# Side-chain edits at the interface of a minibinder and a putative esterase

The target was a putative esterase.

Target sequence: MRKVLTAAAAVALFTTAIASTAGTAVAAPRADAGPPSSNAAGTASSPIKTNERNGSFDLQSHRGGRGEWTEESLAAFANSLKLGVSTLELDTHLTEEGKVIVWHDDTIQANKCVDTSPATPGDAEFPYVGDRVADLSLAQIKTLDCGFKQLPGYPEQDVIEGNRIAELKDVFQLVRDYGAKKVRFNVETKVEDGQAGGEGSVALTKAVVTEIYMAGMSGRTTVQSFDWSTLNYTKKIAPQLPTVALSSGDAWLQVGRPGAAPELGGIDIDDYDGSLAKAARAQGYDVISPAFASVTPKMIAEAHEFGLPVIPWTVNTTADMARLIDLGVDGIITDYPTRLRTLMNGRGLKLPQAYGKL

Starting binder sequence: YDFYLQIDKDDEDENDWAISIVEKMIDNMDDDAADEDIAYLSLVSRSIYRKLNPRSKRRLVRLVRRRRPDILRKVLE

The predicted pose of the binder on its target:
């Protein structure tokens, strides 16, 4: 049991650690020259740009704020809009017939969803819990009750009773229904574990870009990924969409290990001195989103020298939020957007606008 | 709003994909679509038209003429 939990934690680190990014909108804030902040004063030869440039610290609700509401639910996104966040962060997968749904895991997780009834009488594929998303139709997925209990480890999560998995277009429509014109989207291409750089990467990226364009949301949406080949393909087909390089730290980047990494779009991080910031600059990505424990003053200084915002994930305690703000990060991806908003207010940071349904 | 798509004119699958964006936008449009949504469809369709190879340009024109003739002039500008 402990060995299984250790392996599950490592797998969850790689897949759950795939967090959404900062920096929706084409013109993500860049560090600019100005007086060093107190958290920049003691280090590098170049000043760290203030995270208050243009008055915009990026408050991102991770999966809509999964510490506060059922993850990736339309209600979580609506509650994020009512609270006032900068960015809705979310994950995407393709169904069997190529619909873009908002869901984190490769499969339907038993601790998140329960079967109700088959989509059609006598469906031989029923029950659906435990199945790969890629093997299910949207109609089958829509039968699942994904709001039946509180997720273990999130004691403050309000359960959204009877929640149904949403399509990406439903989240875009929700924001239109709220008139939330300043809210951005950080959309993750969730390529299945072990499939980075394959045909699934291309298919998911094309589908996500299609949905962004169909909704007219390209000016407010970034694409983030742990499969950097999807960032490269985004740049190829939709070069005006900003891209965000997710990282789980030095082990995930394979620092000190020779050879290309499929998750890194076929580069070797050691060709870039083991530096996430150098690799992202060289690949033309617009933002870096490291796991928060891997953030150092050197990483921030290097990224800001290149004009790259740093937006770590998943930062859930007020103490870690405060430490990272003091280090000069440009935003935070959190399960607890209320905690971050409260801290931002206490620090005098400009707060994102709150919205009510029109 | 802002739209920019890059395709390889010699890749028939990319041309087909670009046309499919216009077709899906038309399919999802309500009978009483707002003027701003129609303007955005026109922008996207024109931008795609300019990127397509000659055969695919003709296919897009036939699609627009059949489904949304009201935007055809804007697409060809």
């Amino acid at each position: 049991m402990r060995k299984v939990l250790t392996a599950a934690a490592a797998v969850a680190l790689f897949t759950t650690a795939i967090a959404s990014t900062a920096g929706t909108a084409v013109a993500a804030p860049r560090a600019d020259a100005g007086p060093p902040s107190s958290n920049a004063a003691g280090t590098a030869s170049s000043p760290i740009k203030t995270n208050e440039r243009n008055g915009s610290f990026d408050l991102q609700s991770h999966r809509g704020g999964r510490g506060e509401w059922t993850e990736e639910s339309l209600a979580a996104f609506a509650n994020s809009l009512k609270l006032g966040v900068s960015t809705l962060e979310l994950d995407t997968h393709l169904t069997e017939e190529g619909k873009v749904i908002v869901w984190h895991d490769d499969t339907i997780q038993a601790n998140k969803c329960v079967d109700t009834s088959p989509a059609t009488p006598g469906d031989a594929e029923f029950p659906y819990v435990g199945d790969r998303v890629a093997d299910l139709s949207l109609a089958q997925i829509k039968t699942l009750d994904c709001g039946f209990k509180q997720l273990p480890g999130y004691p403050e999560q309000d359960v959204i009773e009877g929640n149904r998995i949403a399509e990406l277009k439903d989240v875009f429509q929700l924001v239109r229904d709220y008139g939330a014109k300043k809210v951005r989207f950080n959309v993750e291409t969730k390529v299945e574990d072990g499939q980075a750089g394959g045909e699934g990467s291309v298919a998911l990226t094309k589908a996500v870009v299609t949905e962004i364009y169909m909704a007219g949301m390209s000016g407010r949406t970034t694409v983030q990924s742990f499969d950097w080949s999807t960032l490269n393909y985004t740049k190829k087909i939709a070069p005006q969409l900003p891209t965000v390089a997710l990282s789980s730290g030095d082990a995930w980047l394979q620092v000190g290990r020779p050879g290309a990494a499929p998750e890194l779009g076929g580069i070797d991080i050691d060709d870039y001195d083991g530096s996430l910031a150098k690799a992202a600059r060289a690949q033309g990505y617009d933002v870096i989103s490291p796991a928060f424990a891997s953030v150092t003053p050197k990483m921030i200084a290097e990224a800001h020298e290149f004009g790259l915002p740093v937006i770590p994930w998943t930062v859930n305690t007020t103490a870690d939020m405060a430490r990272l703000i003091d280090l000069g990060v440009d935003g935070i991806i959190t399960d607890y957007p209320t905690r971050l908003r409260t801290l931002m207010n206490g620090r005098g940071l400009k707060l994102p606008q709150a919205y009510g349904k029109l | 709003y802002d739209f920019y798509l890059q395709i390889d004119k010699d890749d028939e699958d990319e041309n087909d994909w670009a046309i499919s964006i216009v077709e899906k936008m038309i399919d999802n449009m309500d009978d009483d679509a707002a003027d701003e949504d129609i303007a955005y469809l026109s922008l996207v369709s024109r931008s795609i038209y300019r990127k397509l190879n000659p055969r695919s340009k003709r296919r897009l024109v036939r699609l627009v003429r059949r489904r949304r003739p009201d935007i055809l002039r804007k697409v060809l500008e």

All structures and binding effects described here were computed, and none was measured.

## The end of the first helix and the N-terminal loop

The first step put glutamate in place of the binder's Asn28, and the modelled variant appeared plainly the stronger binder. Asn28, in the first helix, had only grazed the target's Met214. Glutamate lay against that methionine and formed a salt bridge with the target's Lys169, a pairing that its extra length and negative charge probably allowed. Elsewhere, the binder's Tyr1 and Asp37 engaged the target's Arg176, and the backbone of Tyr4 gained a hydrogen bond to the target's Gln240. This variant became the reference, the design against which subsequent edits were judged.

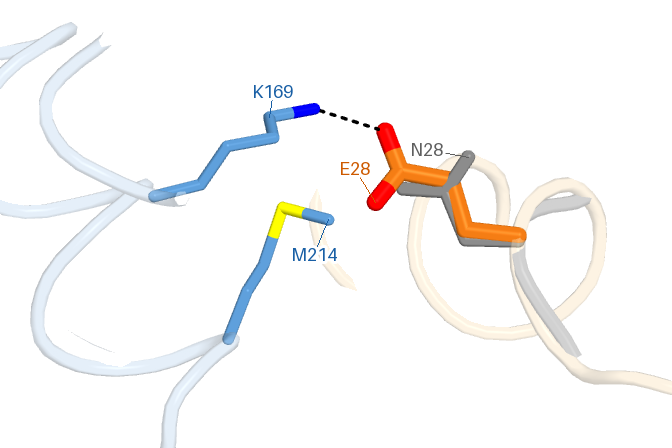
Glutamate in place of Asn28 beside the target's Lys169 and Met214, with the old side chain gray, the new one orange and target residues blue. In every panel, a dashed line is a polar contact in that particular model; a bond that most other predictions lack is treated as absent in the text.

Serine in place of Asp2, together with aspartate in place of Tyr4, counted as a win for predicted binding. In the binder's N-terminal loop, Ser2 kept the backbone hydrogen bond to the target's Ser218 and added a hydrogen bond to Gln240. Asp4 preserved the backbone bonds to the target's Tyr213 and Gln240 and rested against Pro239 as well as Gln240, although Tyr1 lost its bond to Arg176. Small polar side chains seemed to suit this stretch, but the credit could not be divided. Both edits entered the reference.

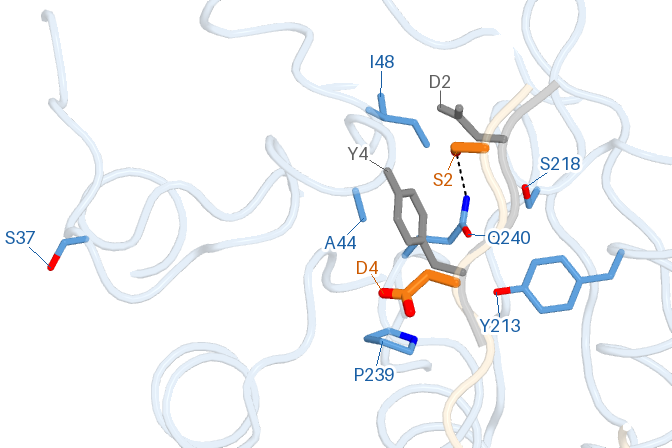
Serine in place of Asp2 and aspartate in place of Tyr4, near the target's Tyr213, Ser218, Pro239 and Gln240.

The next step tried serine in place of Tyr1, glutamine in place of Leu5 and glycine in place of Glu28, and modelled binding dropped sharply. No reliable pose emerged. In the reference, Tyr1 had lain against the target's Gly216, Leu5 against Tyr213, and Glu28 had paired with Lys169. Lost nonpolar surface, lost charge or glycine's tendency to loosen a helix could each have contributed.

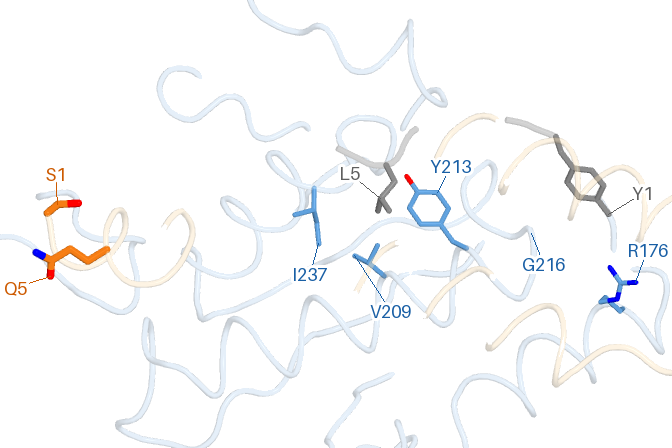
Serine in place of Tyr1 and glutamine in place of Leu5, laid onto the earlier pose near the target's Arg176, Tyr213 and Gly216.

With threonine in place of Ile21, aspartate in place of Glu28 and glutamate in place of Asp37, the computed outcome was strongly negative, and the binder could not be placed with confidence. Ile21 had lightly touched the target's Thr210 and Met214, while Asp37 by then had no lasting contact. Aspartate retains the charge of glutamate but is one carbon shorter, so it may have reached Lys169 poorly. A polar threonine beside Met214 was another possible cause.

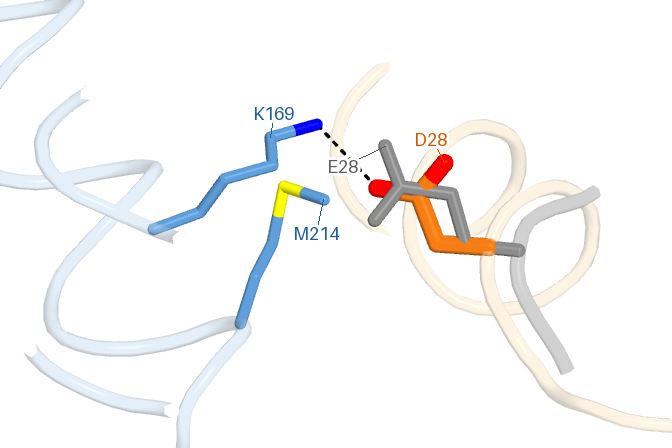
Aspartate in place of Glu28, with the target's Lys169 and Met214.

As for glutamine in place of Phe3, predicted binding got worse. The phenylalanine ring had rested on the target's Tyr213, whereas glutamine made only a backbone hydrogen bond to it. The pose shifted, and the binder lost the contact of Tyr1 with Gly216 and the backbone bonds from Ser2 to Ser218 and from Asp4 to Tyr213. Because this edit stood alone, it suggested that the ring helped to seat the whole loop.

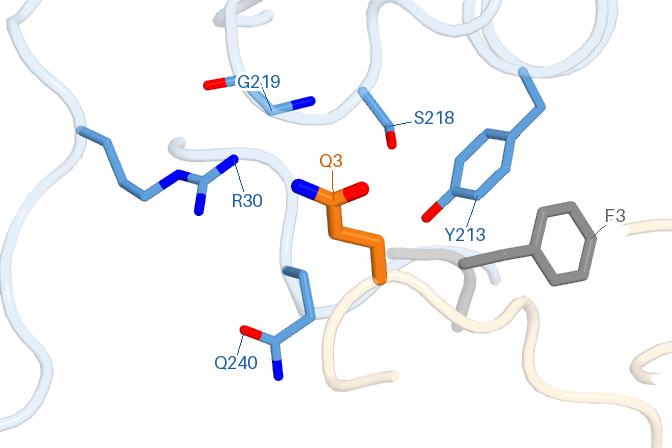
Glutamine in place of Phe3, near the target's Tyr213, Ser218 and Gln240.

## The two helices

When leucine in place of Glu14, phenylalanine in place of Leu43 and asparagine in place of Ser47 were applied together, binding was expected to strengthen. Position 14, in the first helix, exchanged a salt bridge with the target's Lys236 for nonpolar contact with Ile237. Positions 43 and 47, in the second helix, stayed clear of the target before and after. The binder's Leu5 now also met the target's Ala238, and Ile21 settled against Thr210, while Tyr1 left Gly216 and the backbone bonds from Ser2 to Ser218 and Asp4 to Tyr213 disappeared. Closer packing may have outweighed these losses, though no edit was isolated. All three were carried into the reference.

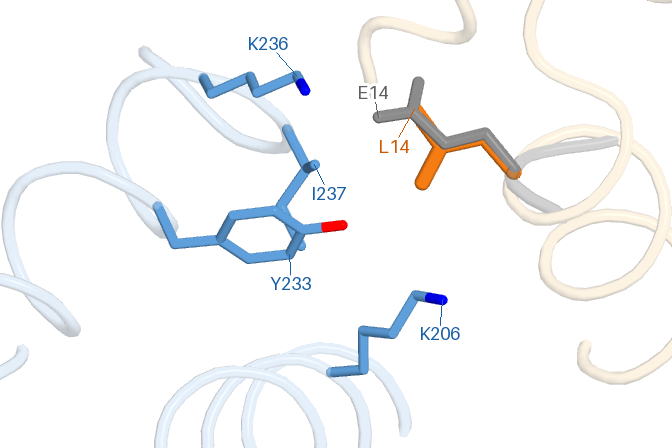
Leucine in place of Glu14, with the target's Lys206, Tyr233, Lys236 and Ile237.

The variant with isoleucine in place of Met29 and methionine in place of Asp37 seemed, in the model, a weaker binder. Neither position, one in the loop after the first helix and the other in the second helix, held a persistent contact with the target in either design. The contacts did not explain the decline.

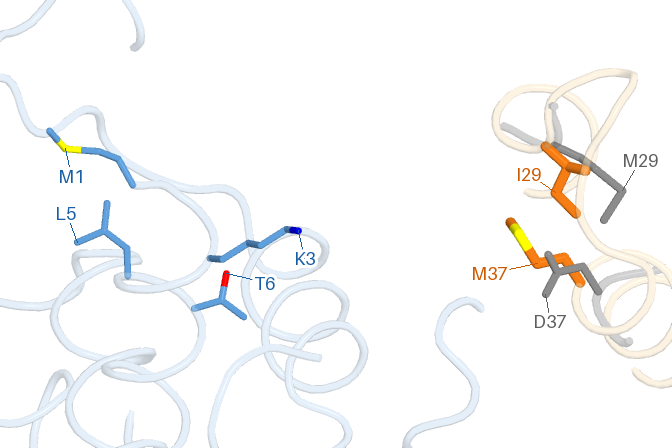
Isoleucine in place of Met29 and methionine in place of Asp37, with the target's Met1, Lys3, Leu5 and Thr6.

Leucine in place of Ser2, methionine in place of Trp17 and isoleucine in place of Glu28 amounted to a heavy loss for predicted binding. The complex had no dependable pose. Trp17 had spread across the target's Lys206, Val209 and Ile237 while hydrogen-bonding to Thr210, a combination that a flexible methionine was unlikely to reproduce. The other edits removed the side chains that bonded to Gln240 and Lys169, so the cause could not be singled out.

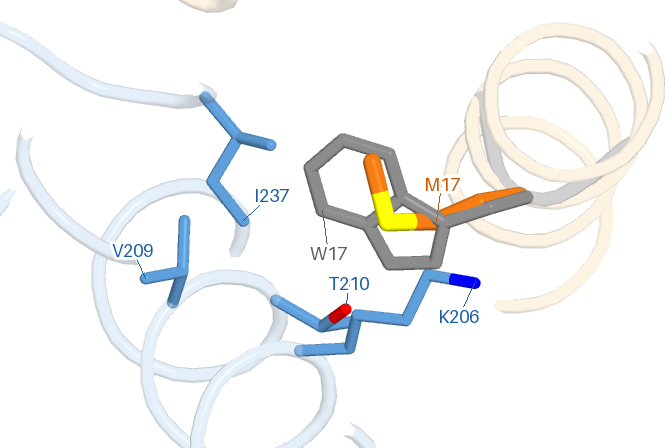
Methionine in place of Trp17, laid onto the earlier pose beside the target's Lys206, Val209, Thr210 and Ile237.

## The faces around the target's Tyr213 and Ile237

Proline in place of Asp4 was tried with phenylalanine in place of Trp17, and modelled binding fell steeply. Phenylalanine still covered the target's Lys206, Val209 and Ile237 but, lacking the indole nitrogen, made no hydrogen bond to Thr210. Proline made a backbone bond to Tyr213 and touched Tyr213, Ser218 and Gln240, but lost aspartate's bond to the Gln240 backbone. In the shifted pose, the binder's Gln6 no longer rested on Ile237. Lys24 gained a salt bridge with the target's Glu211, which also brought that acid near the like-charged Glu28. Either edit might have driven the rearrangement.

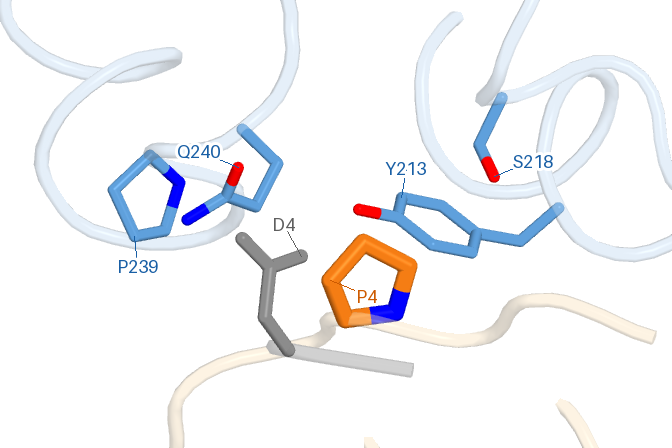
Proline in place of Asp4, among the target's Tyr213, Ser218, Pro239 and Gln240.

For aspartate in place of Leu14 and glutamate in place of Asp37, the computed outcome was essentially flat. Asp14 gave up the contact with the target's Ile237, and position 37 remained out of steady contact. The pose moved, bringing Asp4 against Tyr213 and drawing Trp17 from Val209 and Ile21 from Thr210. Leucine at position 14 therefore appeared dispensable, which cautioned against crediting it alone for the earlier gain. The reference was retained.

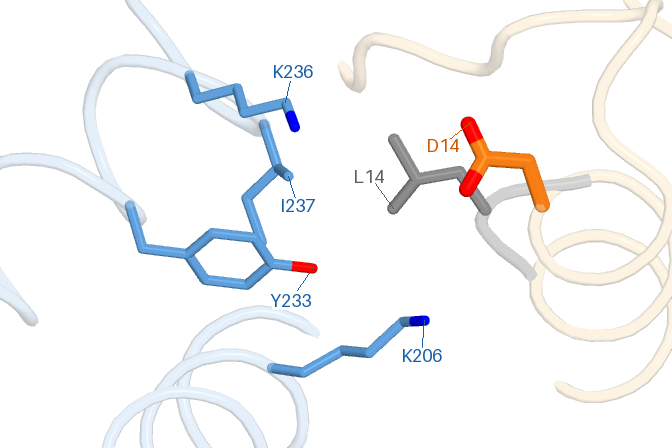
Aspartate in place of Leu14, with the target's Lys206, Tyr233, Lys236 and Ile237.

In the case of glutamine in place of Leu5 with tyrosine in place of Glu28, predicted binding became much worse, and no trustworthy pose was found. Leu5 had lain against the target's Tyr213 and Ala238, a surface probably ill suited to a polar amide. Tyrosine, being uncharged, could not replace the salt bridge to Lys169. Again the two effects were inseparable.

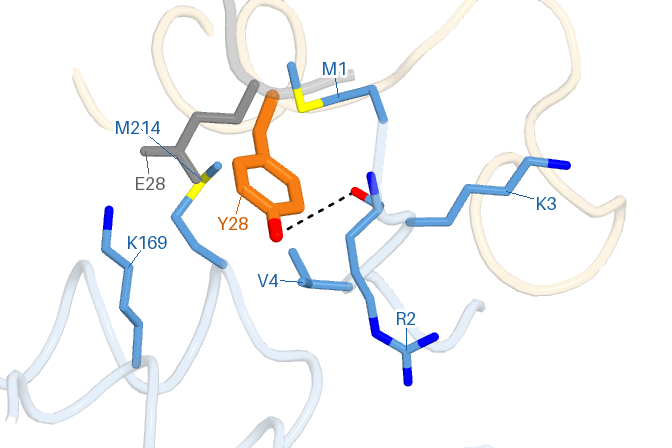
Tyrosine in place of Glu28, with target residues including Lys169 and Met214.

With lysine in place of Leu5 as the sole edit, binding was expected to weaken greatly. The binder again lacked a well-defined position on the target. Exchanging a branched hydrocarbon for a charged chain against Tyr213 and Ala238 would plausibly carry a large cost in shedding water. Together with the glutamine variants, this pointed to a need for a nonpolar residue at position 5.

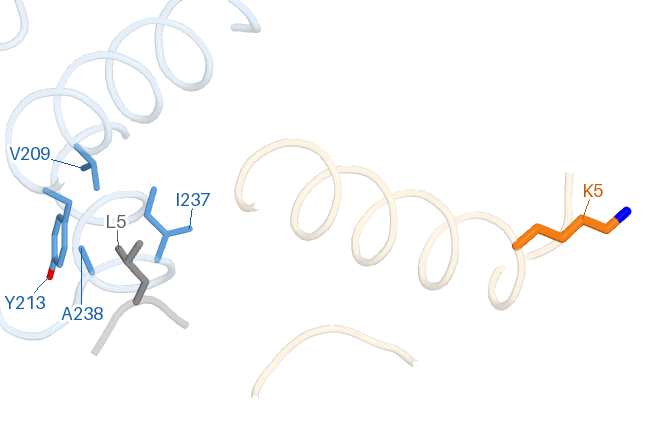
Lysine in place of Leu5, laid onto the earlier pose near the target's Val209, Tyr213, Ile237 and Ala238.

## The surface at the target's Thr210 and Met214

Modelled with glutamate in place of Asp13, methionine in place of Lys24 and serine in place of Ala33, the design was seemingly a weaker binder. Position 13 only brushed the target's Lys206 with either acid, and position 33, in a loop, stayed off the interface. Met24 kept the lysine's contact with Met214 and added one with Thr210. The added packing brought no net benefit, and the contacts left the decline unexplained.

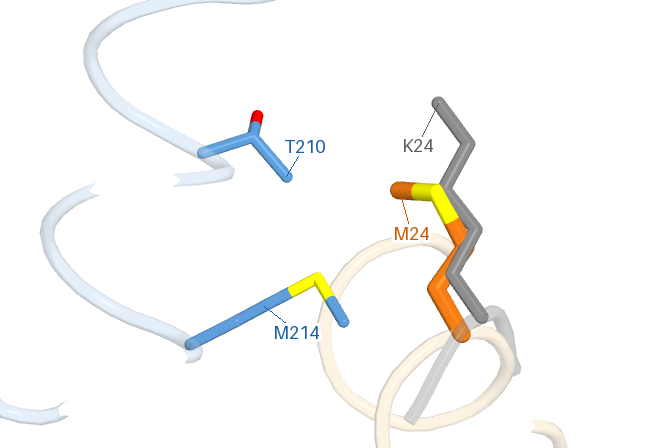
Methionine in place of Lys24, with the target's Thr210 and Met214.

Valine in place of Ile21, leucine in place of Ala34 and aspartate in place of Glu36 made for a large loss in predicted binding. Valine touched the target's Thr210 as isoleucine had, and neither of the other positions engaged the target consistently. A smaller side chain at position 21, or a disturbance of the binder's own fold, may have mattered, but the contacts did not account for so large a change.

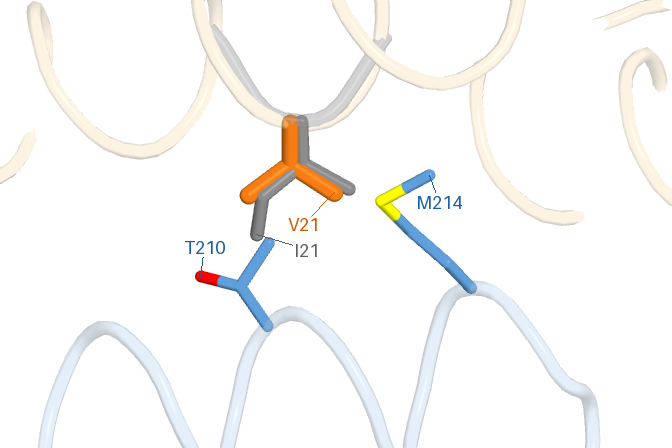
Valine in place of Ile21, with the target's Thr210 and Met214.

## The resulting interface

The best design was the reference established at the sixth step. It carried Ser2, Asp4, Leu14, Glu28, Phe43 and Asn47, had a confidently modelled interface, and was predicted to bind far better than the starting design.

Final binder sequence: YSFDLQIDKDDEDLNDWAISIVEKMIDEMDDDAADEDIAYLSFVSRNIYRKLNPRSKRRLVRLVRRRRPDILRKVLE

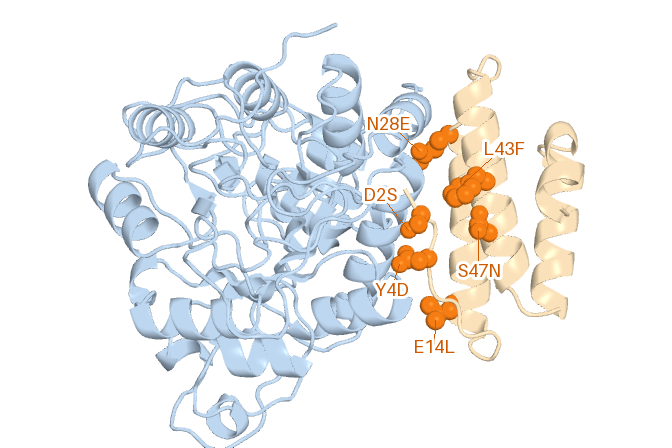
The whole final complex, with the target pale blue, the binder pale orange and the side chains that differ from the start as orange spheres.

The predictions favored a binder that covered the target's Tyr213 with nonpolar side chains, an aromatic ring at position 3 and leucine at position 5. Polar or charged replacements there were disfavored, each position having been tested alone. Around these anchors, small polar residues at positions 2 and 4 bonded to the target's Gln240, Gln6 paired backbone to backbone with Ile237, and Tyr40 bonded to the backbone of Tyr213.

Along the first helix, the predictions favored a long acidic side chain at position 28, able to reach the target's Lys169 while lying on Met214 alongside the binder's Lys24 and Met25. They also favored keeping tryptophan at position 17, for broad packing and a hydrogen bond to Thr210, and isoleucine at position 21. Every later replacement at 17, 21 or 28 fared far worse, though always in company with other edits. Position 14 appeared more tolerant. The changes to avoid were those that stripped nonpolar cover from Tyr213, and probably those that shortened or neutralized Glu28 or removed the indole of Trp17. Even edits away from the interface could not be assumed harmless.